Changing a nanobody against the HPt domain protein of Pseudodesulfovibrio indicus

Target, a histidine-containing phosphotransfer (HPt) domain protein: MTDQFNPSAPGEGASGFDADAAREDMGLSDEEFALLAGRAREEIAARLEAVRQGFRESDLPGVALNSHTIKSVAASLGAEGVRRVAERLELCAREGDADRCSRHLPSMEGEAGWLLKVLGRL

Starting nanobody: EVQLVESGGGLVQPGGSLRLSCTASGMSNLLYLMGWYRQAPGNQRELAATIDDSGGTVYADSVKGRFTISRDKNTVYLQMNSLKPEDTAVYYCHLVPIGPSLFATTYWGQGTQVTVSS

Folding the sequences together gives this model.
């Protein structure tokens, strides 16, 4: 049996999400965690769309609010990659420089998008 | 600080009913899941029922059709009908909030005894 971590697998490194670890840490059954994952997926997807809309409307307070929610959900799941990019976007939006803030959106899209796919398979 | 107040346990004859409640206080976070686990002497703690913030539910097979979980804001209820001696256990409220951490902190009540005699 190979015990090795596959070094070429999508590392997710500091951005990685370990669903089994999250479930065990919360003390949840598989079925309960599936409920939580579904709700988290819906929340993150909705808030990500609201972030996109906030940029389209130059509503940086809205970007900050929705990024804060994404940060909180990701933190609860231990999804550190998403938490970090959401925090950067939240803080940048509070500073009010829309052009600089929008440069963080691709990272948010990537990290959140990947997490949504993982949560959708649970 | 978060506090969970559980109530509604007691002694009941087989076929009887009890309603458990658990209210979370000192908490400003949203609650994704609220639920009940139970532990009989000498056994592992096991899920009885869980409800999410949109009304989705999970029930253990052993309680389906007899137990109904519901919630109102930060209070969760477990209506237990057609109780059997094997339902005798300490019932623990379990809450899963949204919060800033690497892994979510979850909260457990102190437990309430349910005893179904005979």
């Amino acid at each position: 049996m190979t015990d090795q971590f596959n070094p070429s697998a999508p590392g997710e490194g500091a951005s990685g999400f370990d669903a089994d670890a999250a479930r065990e840490d919360m003390g949840l059954s598989d079925e309960e965690f599936a409920l939580l994952a579904g709700r988290a997926r819906e929340e993150i997807a909705a808030r990500l769309e609201a972030v996109r809309q906030g940029f389209r409307e130059s509503d940086l307070p809205g970007v900050a609010l929705n990024s804060h929610t994404i940060k909180s959900v990701a933190a609860s799941l231990g999804a550190e990659g998403v938490r970090r990019v959401a925090e950067r976007l939240e803080l940048c939006a509070r500073e009010g420089d829309a052009d600089r803030c929008s440069r963080h959106l691709p990272s948010m899209e990537g990290e959140a998008g990947w997490l949504l796919k993982v949560l959708g398979r649970l | 600080e978060v506090q969970l107040v559980e109530s509604g346990g007691g002694l009941v004859q087989p076929g009887g009913s009890l309603r458990l409640s658990c209210t979370a206080s000192g908490m400003s976070n949203l609650l994704y899941l609220m639920g009940w686990y139970r532990q009989a002497p000498g056994n592992q703690r096991e899920l009885a029922a869980t409800i999410d913030d949109s009304g989705g539910t999970v029930y253990a097979d052993s309680v389906k059709g007899r137990f109904t979980i519901s919630r109102d804001k930060n209070t969760v209820y477990l209506q237990m009908n057609s109780l059997k001696p094997e339902d005798t256990a300490v019932y623990y409220c379990h809450l899963v909030p949204i919060g800033p951490s690497l892994f979510a902190t979850t909260y457990w009540g102190q437990g309430t005894q349910v005893t179904v005699s005979s």

The site was mostly helical. One side offered the target's hydrophobic Met26, Leu28, Leu35 and Leu36 beside the charged Glu32 and Arg39, and the other ran from His68 to Leu77. Nothing was measured in a lab, so every structure and outcome here was computed. Both chains are numbered sequentially, without an antibody scheme. Changes were always in the nanobody, each made on the best design so far, called the parent sequence.

The first design changed histidine 94 to tryptophan and glycine 99 to glutamine in CDR3, and predicted affinity was far lower. His94 had grazed the target's Met26, Gly27 and Leu28, while the Gly99 backbone had hydrogen bonded to its Ser76. The variant could not be placed reliably, and either larger side chain might have crowded the interface.

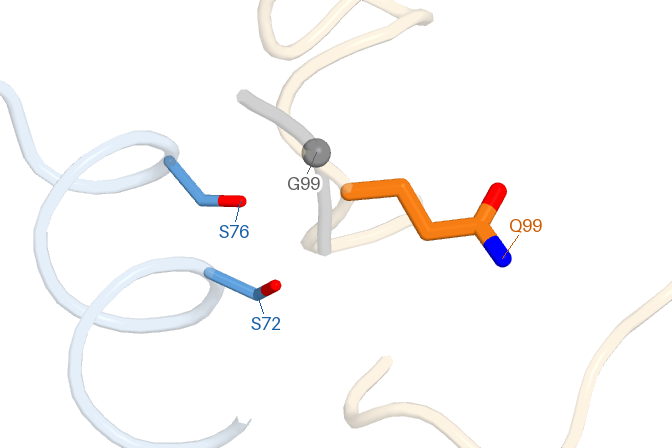
Glycine 99 to glutamine near target Ser72 and Ser76, with the old side chain gray, the new one orange and target residues blue. In every panel, a dashed line is a polar contact in that particular model; only those that persist from model to model count as bonds in the text.

Threonine 50 to glycine and glycine 56 to methionine in CDR2, with glycine 99 to alanine and phenylalanine 103 to valine in CDR3, scored far below the parent sequence. Thr50 had hydrogen bonded to the target's Glu32, which glycine's missing hydroxyl rules out. Phe103 had rested against its Asp25, and Gly56 had skimmed Leu35. With no dependable binding mode, no single change could be blamed.

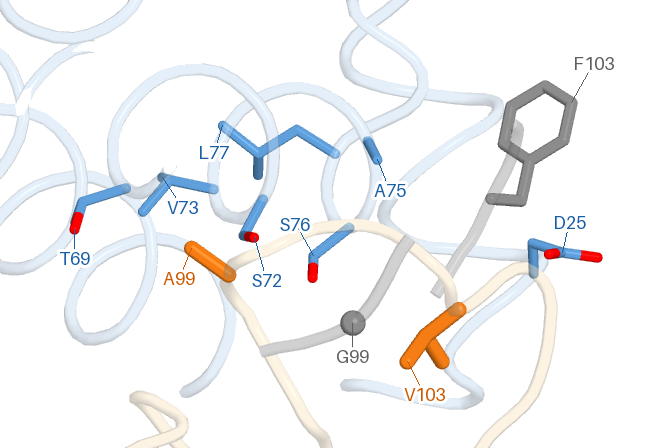
Phenylalanine 103 to valine and glycine 99 to alanine, laid onto the earlier pose, with target Asp25, Ser72 and Ser76.

Aspartate 53 to leucine in CDR2 was predicted to destabilize the complex severely. Asp53 had formed a salt bridge with the target's Arg39. Leucine is similar in size but uncharged, so losing that pairing probably explains why the placement became uncertain.

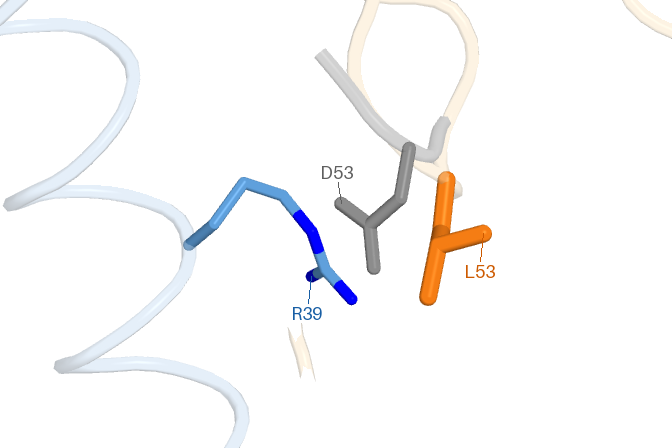
Aspartate 53 to leucine beside target Arg39.

Aspartate 52 to glycine, aspartate 53 to threonine, glycine 99 to threonine and proline 100 to glutamate were together far inferior by the score. Both aspartates had lain against the target's Arg39, while Gly99 had bonded to Ser76 and Pro100 had brushed Ala75. No trustworthy pose emerged. The missing acids were plausible culprits, though not tested apart from the rest.

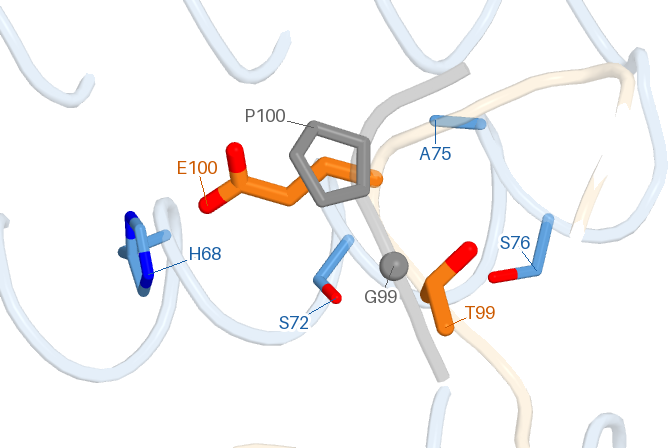
Glycine 99 to threonine and proline 100 to glutamate near target His68, Ser72, Ala75 and Ser76.

With isoleucine 98 to asparagine in CDR3, predicted affinity was far lower. Ile98 had packed against the target's Val73, and the variant found no convincing fit. A polar amide was probably a poor match for this greasy surface.

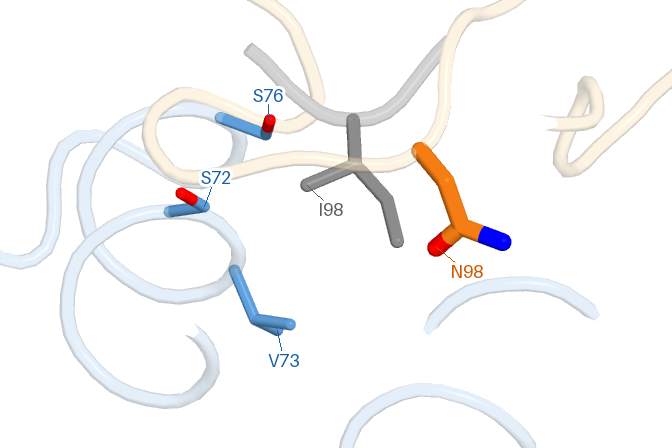
Isoleucine 98 to asparagine, laid onto the earlier pose, with target Ser72, Val73 and Ser76.

Isoleucine 98 to phenylalanine was predicted to stabilize the complex and was carried forward. The ring kept the target's Val73 and also reached Leu36 and Ala40, suggesting a hydrophobic hollow that isoleucine had only partly filled. Elsewhere, the nanobody's Leu31, Asp52 and Ser54 gained packing, while its Tyr32 and Thr106 lost some.

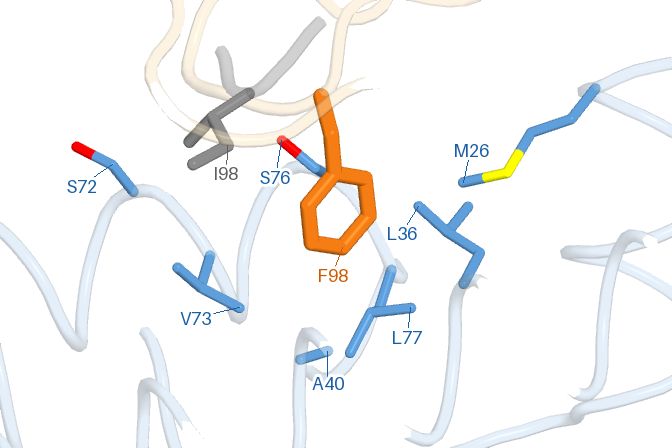
Isoleucine 98 to phenylalanine among target Met26, Leu36, Ala40, Val73 and Leu77.

Serine 54 to valine in CDR2 scored level with the parent sequence and was not kept. Both side chains leaned on the target's Arg39, so a little more hydrophobic bulk apparently added nothing.

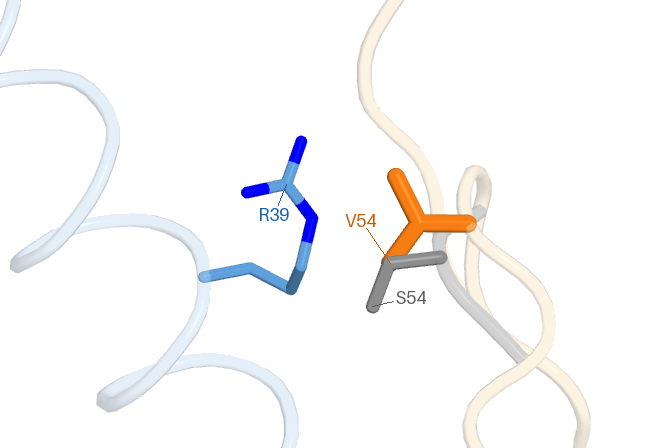
Serine 54 to valine beside target Arg39.

Aspartate 52 to valine with serine 54 to alanine was predicted to be very damaging. Asp52 had touched the target's Leu35 and Arg39, and Ser54 had also met Arg39. The variant's position was unresolved. Since position 54 had accepted valine, losing the acid at 52 seemed the likelier cause.

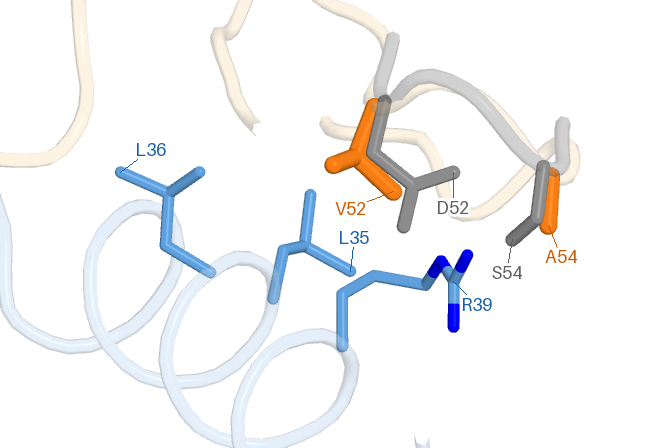
Aspartate 52 to valine and serine 54 to alanine near target Leu35, Leu36 and Arg39.

Leucine 102 to glycine in CDR3 was superior by the score and entered the parent sequence. Leucine had only grazed the target's Ala75, and glycine sat just as lightly by Ser72 and Ser76, while the nanobody's Asp52 slipped off Leu35. These contacts did not explain the gain, but glycine may have allowed a more favorable turn in the loop.

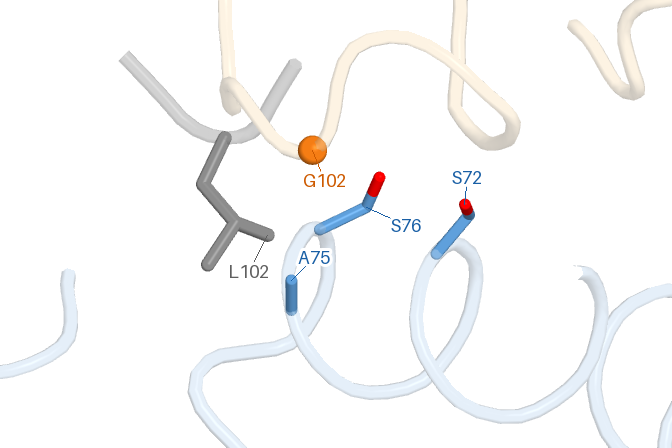
Leucine 102 to glycine, with the old nanobody laid onto the new pose, near target Ser72, Ala75 and Ser76.

Proline 100 to tryptophan with phenylalanine 103 to asparagine was predicted to be advantageous, and both were kept. The Pro100 backbone had by then been hydrogen bonded to the target's Ser72, whereas Trp100 only skimmed Ser72 and Ser76. Phe103 had brushed Ser76, and Asn103 made no lasting contact. Nothing in this accounted for the improvement.

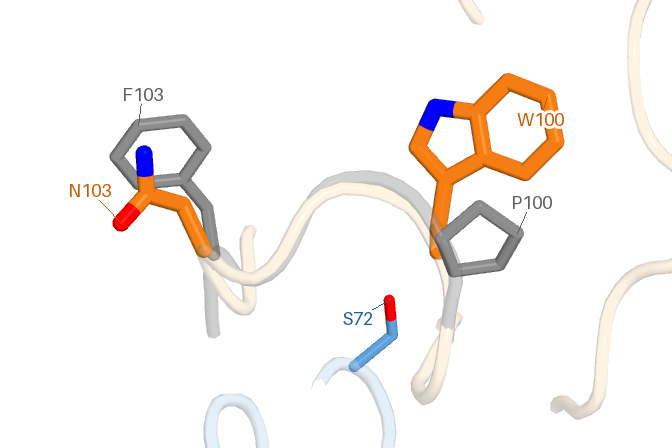
Proline 100 to tryptophan and phenylalanine 103 to asparagine near target Ser72.

Proline 97 to isoleucine with glycine 99 to threonine, both in CDR3, scored above the parent sequence and replaced it. Neither residue at 97 held on to the target, and Thr99 gave up glycine's backbone bond to Ser76. The benefit may have been indirect. In CDR1, Leu30 now met the target's Ser72 and Leu31 moved from Glu43 to Arg39 and Ala40, although the nanobody's Thr50 let go of Glu32. Threonine 99 had also appeared in a design that scored poorly, a reminder not to judge one change by its group.

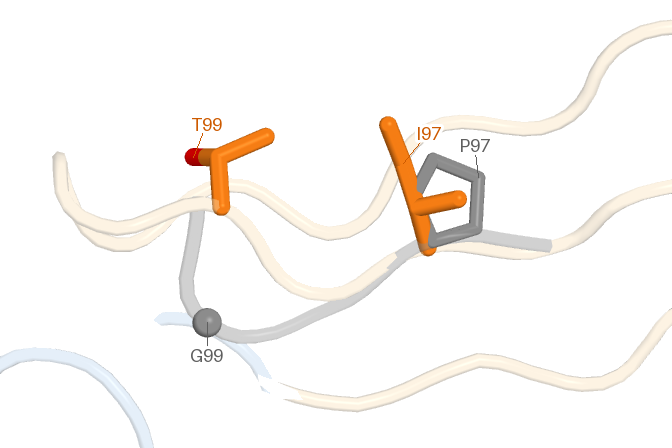
Glycine 99 to threonine and proline 97 to isoleucine, with the old nanobody laid onto the new pose and no target residue close enough to draw.

Leucine 33 to glutamate in CDR1, with aspartate 52 to glycine, was predicted to destabilize the complex greatly. Leu33 had nestled among the target's Leu28, Glu32, Leu35 and Leu36, an unwelcoming place for a negative charge. Glycine also removed a side chain that had met Arg39. Either could explain why no reliable arrangement was found.

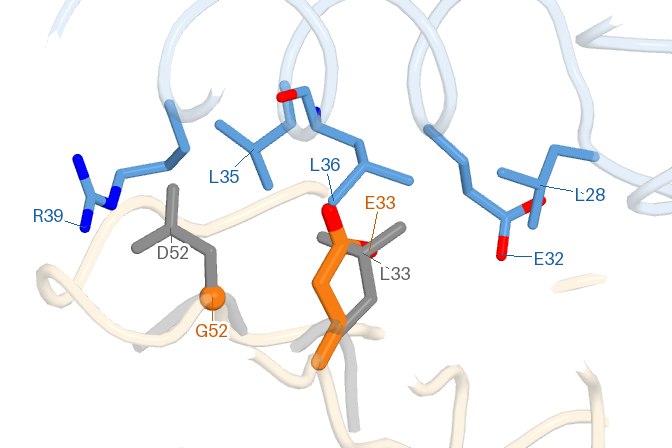
Leucine 33 to glutamate and aspartate 52 to glycine, laid onto the earlier pose, with target Leu28, Glu32, Leu35, Leu36 and Arg39.

Aspartate 52 to glutamate with asparagine 103 to serine was predicted to be tolerated, without gain, and the parent sequence stayed. Glu52 kept the charge and the contact with the target's Arg39 and also reached Leu35, while the nanobody's Ser54 lost Arg39. Asn103 had acquired a backbone hydrogen bond to the target's Ser76, and serine preserved it, as might be expected of a main-chain contact.

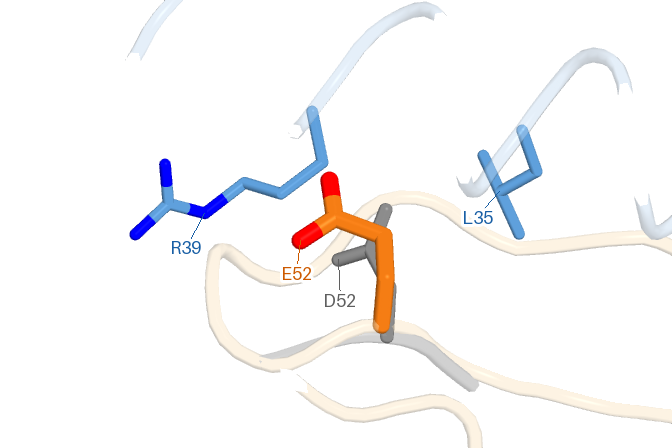
Aspartate 52 to glutamate beside target Leu35 and Arg39.

Leucine 31 to isoleucine in CDR1 left predicted affinity about the same and was not adopted here. Isoleucine retained the target's Arg39 and Ala40 and added Val73, but the nanobody's Ser54 came off Arg39. Either branched side chain seemed to serve.

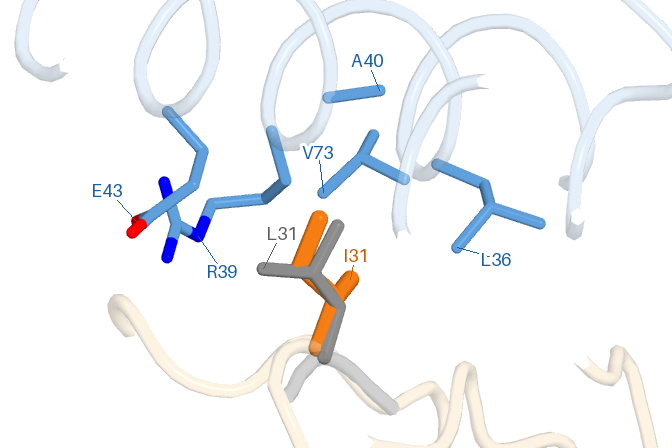
Leucine 31 to isoleucine near target Arg39, Ala40 and Val73.

Aspartate 53 to arginine with threonine 99 to serine scored below the parent sequence. Arg53 lost the salt bridge and made no persistent contact, plausibly repelled by the target's Arg39. The nanobody's Asp52 took over that bridge, perhaps softening the loss. Ser99, like threonine, only brushed the target's Ser72 and Ser76.

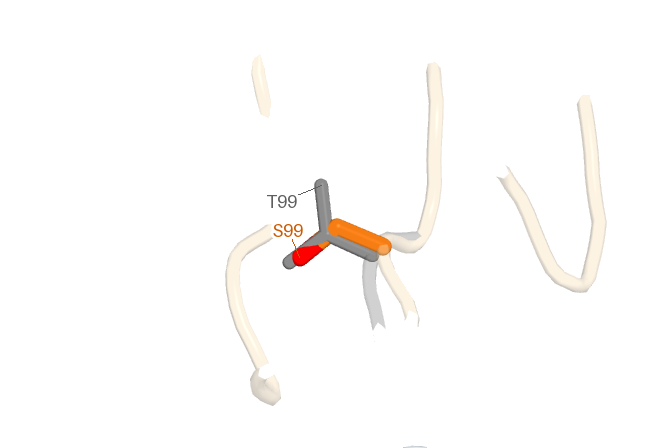
Threonine 99 to serine, with no target residue close enough to draw.

Glycine 102 to alanine was predicted to be very damaging. By now the Gly102 backbone was hydrogen bonded to the backbone of the target's Ser76, and alanine kept that bond. However, the nanobody's Trp100 lost its backbone bond to His68 and its packing against Thr69, and its Leu30 left Ser72. A single methyl group may have been enough to reshape the loop.

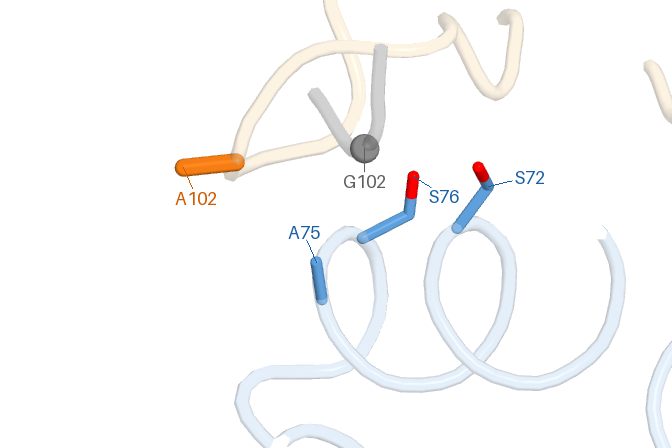
Glycine 102 to alanine near target Ser72, Ala75 and Ser76.

Tryptophan 100 to asparagine with glycine 102 to leucine was inferior by the score. Asn100 bonded to the target's Ser72 but lacked tryptophan's contacts with His68 and Thr69. Leu102 lost the Ser76 bond and only skimmed Ala75 and Arg83, as the nanobody's Thr99 and Ala104 backbones took up Ser76. The drop was smaller than with alanine, so bulk at 102 was unlikely to be the whole story.

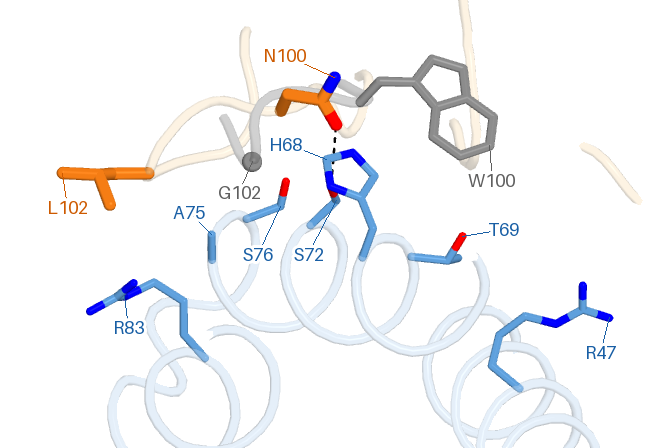
Tryptophan 100 to asparagine and glycine 102 to leucine near target His68, Thr69, Ser72, Ala75, Ser76 and Arg83.

Leucine 30 to isoleucine, leucine 31 to isoleucine, serine 54 to arginine and valine 96 to leucine together gave higher predicted affinity and were carried forward. Ile30 traded the target's Ser72 for Glu43, Thr69 and Val73, and Ile31 again added Val73. Arg54 formed a salt bridge with the target's Glu43, despite lying near the like charge of Arg39. In CDR3, Leu96 packed against Met26, Leu28 and Leu36, where valine had hardly reached. The nanobody's Thr50 also regained its bond to Glu32. Ile31 had been neutral alone, but the credit could not be divided further.

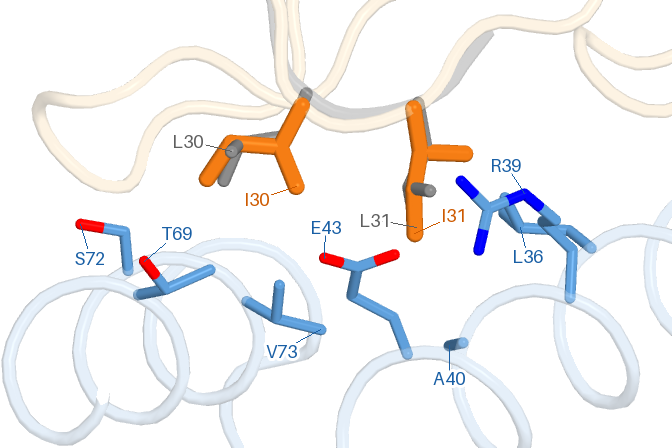
Leucines 30 and 31 to isoleucine near target Arg39, Ala40, Glu43, Thr69 and Val73.

Isoleucine 31 to glycine scored far below the parent sequence. Glycine gave up the target's Ala40 and Val73 and only grazed Arg39. The nanobody's Phe98 also lost Met26 and Val73, and its Leu33 lost Leu28, suggesting that a side chain at 31 supported the surrounding hydrophobic cluster.

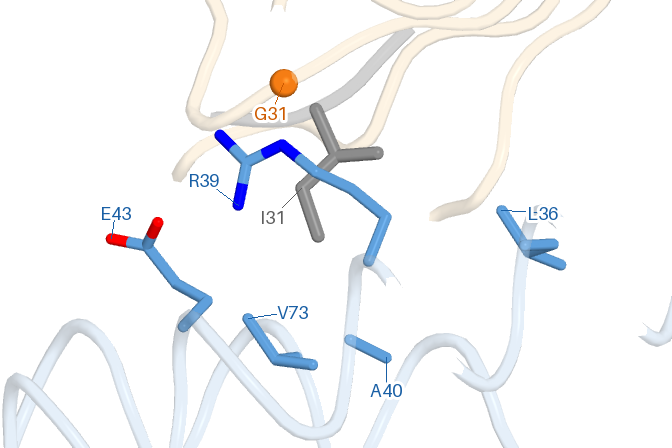
Isoleucine 31 to glycine near target Arg39, Ala40 and Val73.

The best design overall was the one that introduced Ile30, Ile31, Arg54 and Leu96, on top of Ile97, Phe98, Thr99, Trp100, Gly102 and Asn103. It scored far above the start, with a confidently predicted interface.

Final nanobody: EVQLVESGGGLVQPGGSLRLSCTASGMSNIIYLMGWYRQAPGNQRELAATIDDRGGTVYADSVKGRFTISRDKNTVYLQMNSLKPEDTAVYYCHLLIFTWSGNATTYWGQGTQVTVSS

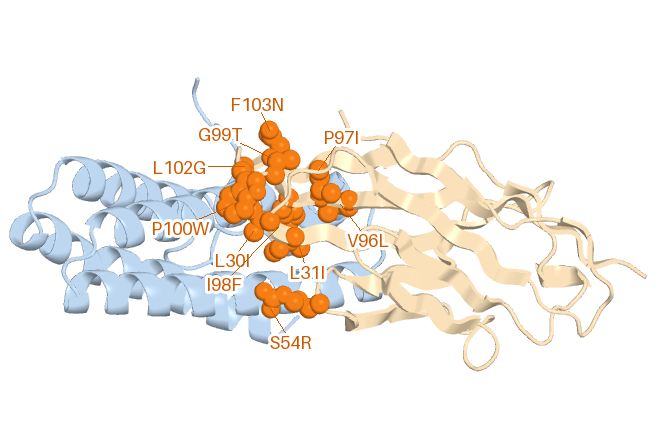
The final complex, with the target pale blue, the nanobody pale orange and side chains that differ from the start as orange spheres.

The predictions favored a well-filled hydrophobic center: phenylalanine at 98 against the target's Met26, Leu36, Val73 and Leu77, and leucine or isoleucine at 31 over Ala40. Leu33 and Leu96 covered the target's leucine patch and Ile30 reached Val73, though these were never tested singly. Around that center, the favored designs had aspartate at 53 for the target's Arg39 and an acid at 52, with Arg54 facing Glu43 and Tyr37 and Thr50 bonding to Glu32. In CDR3 they had glycine at 102 and tryptophan at 100, in a loop whose backbone bonded to the target's His68, Ser72 and Ser76.

The predictions argued against a polar residue at 98, glycine at 31, losing the acid at 53, and even a small side chain at 102. Less certainly, since those changes came in groups, they also disfavored a charge at 33 and an uncharged residue at 52.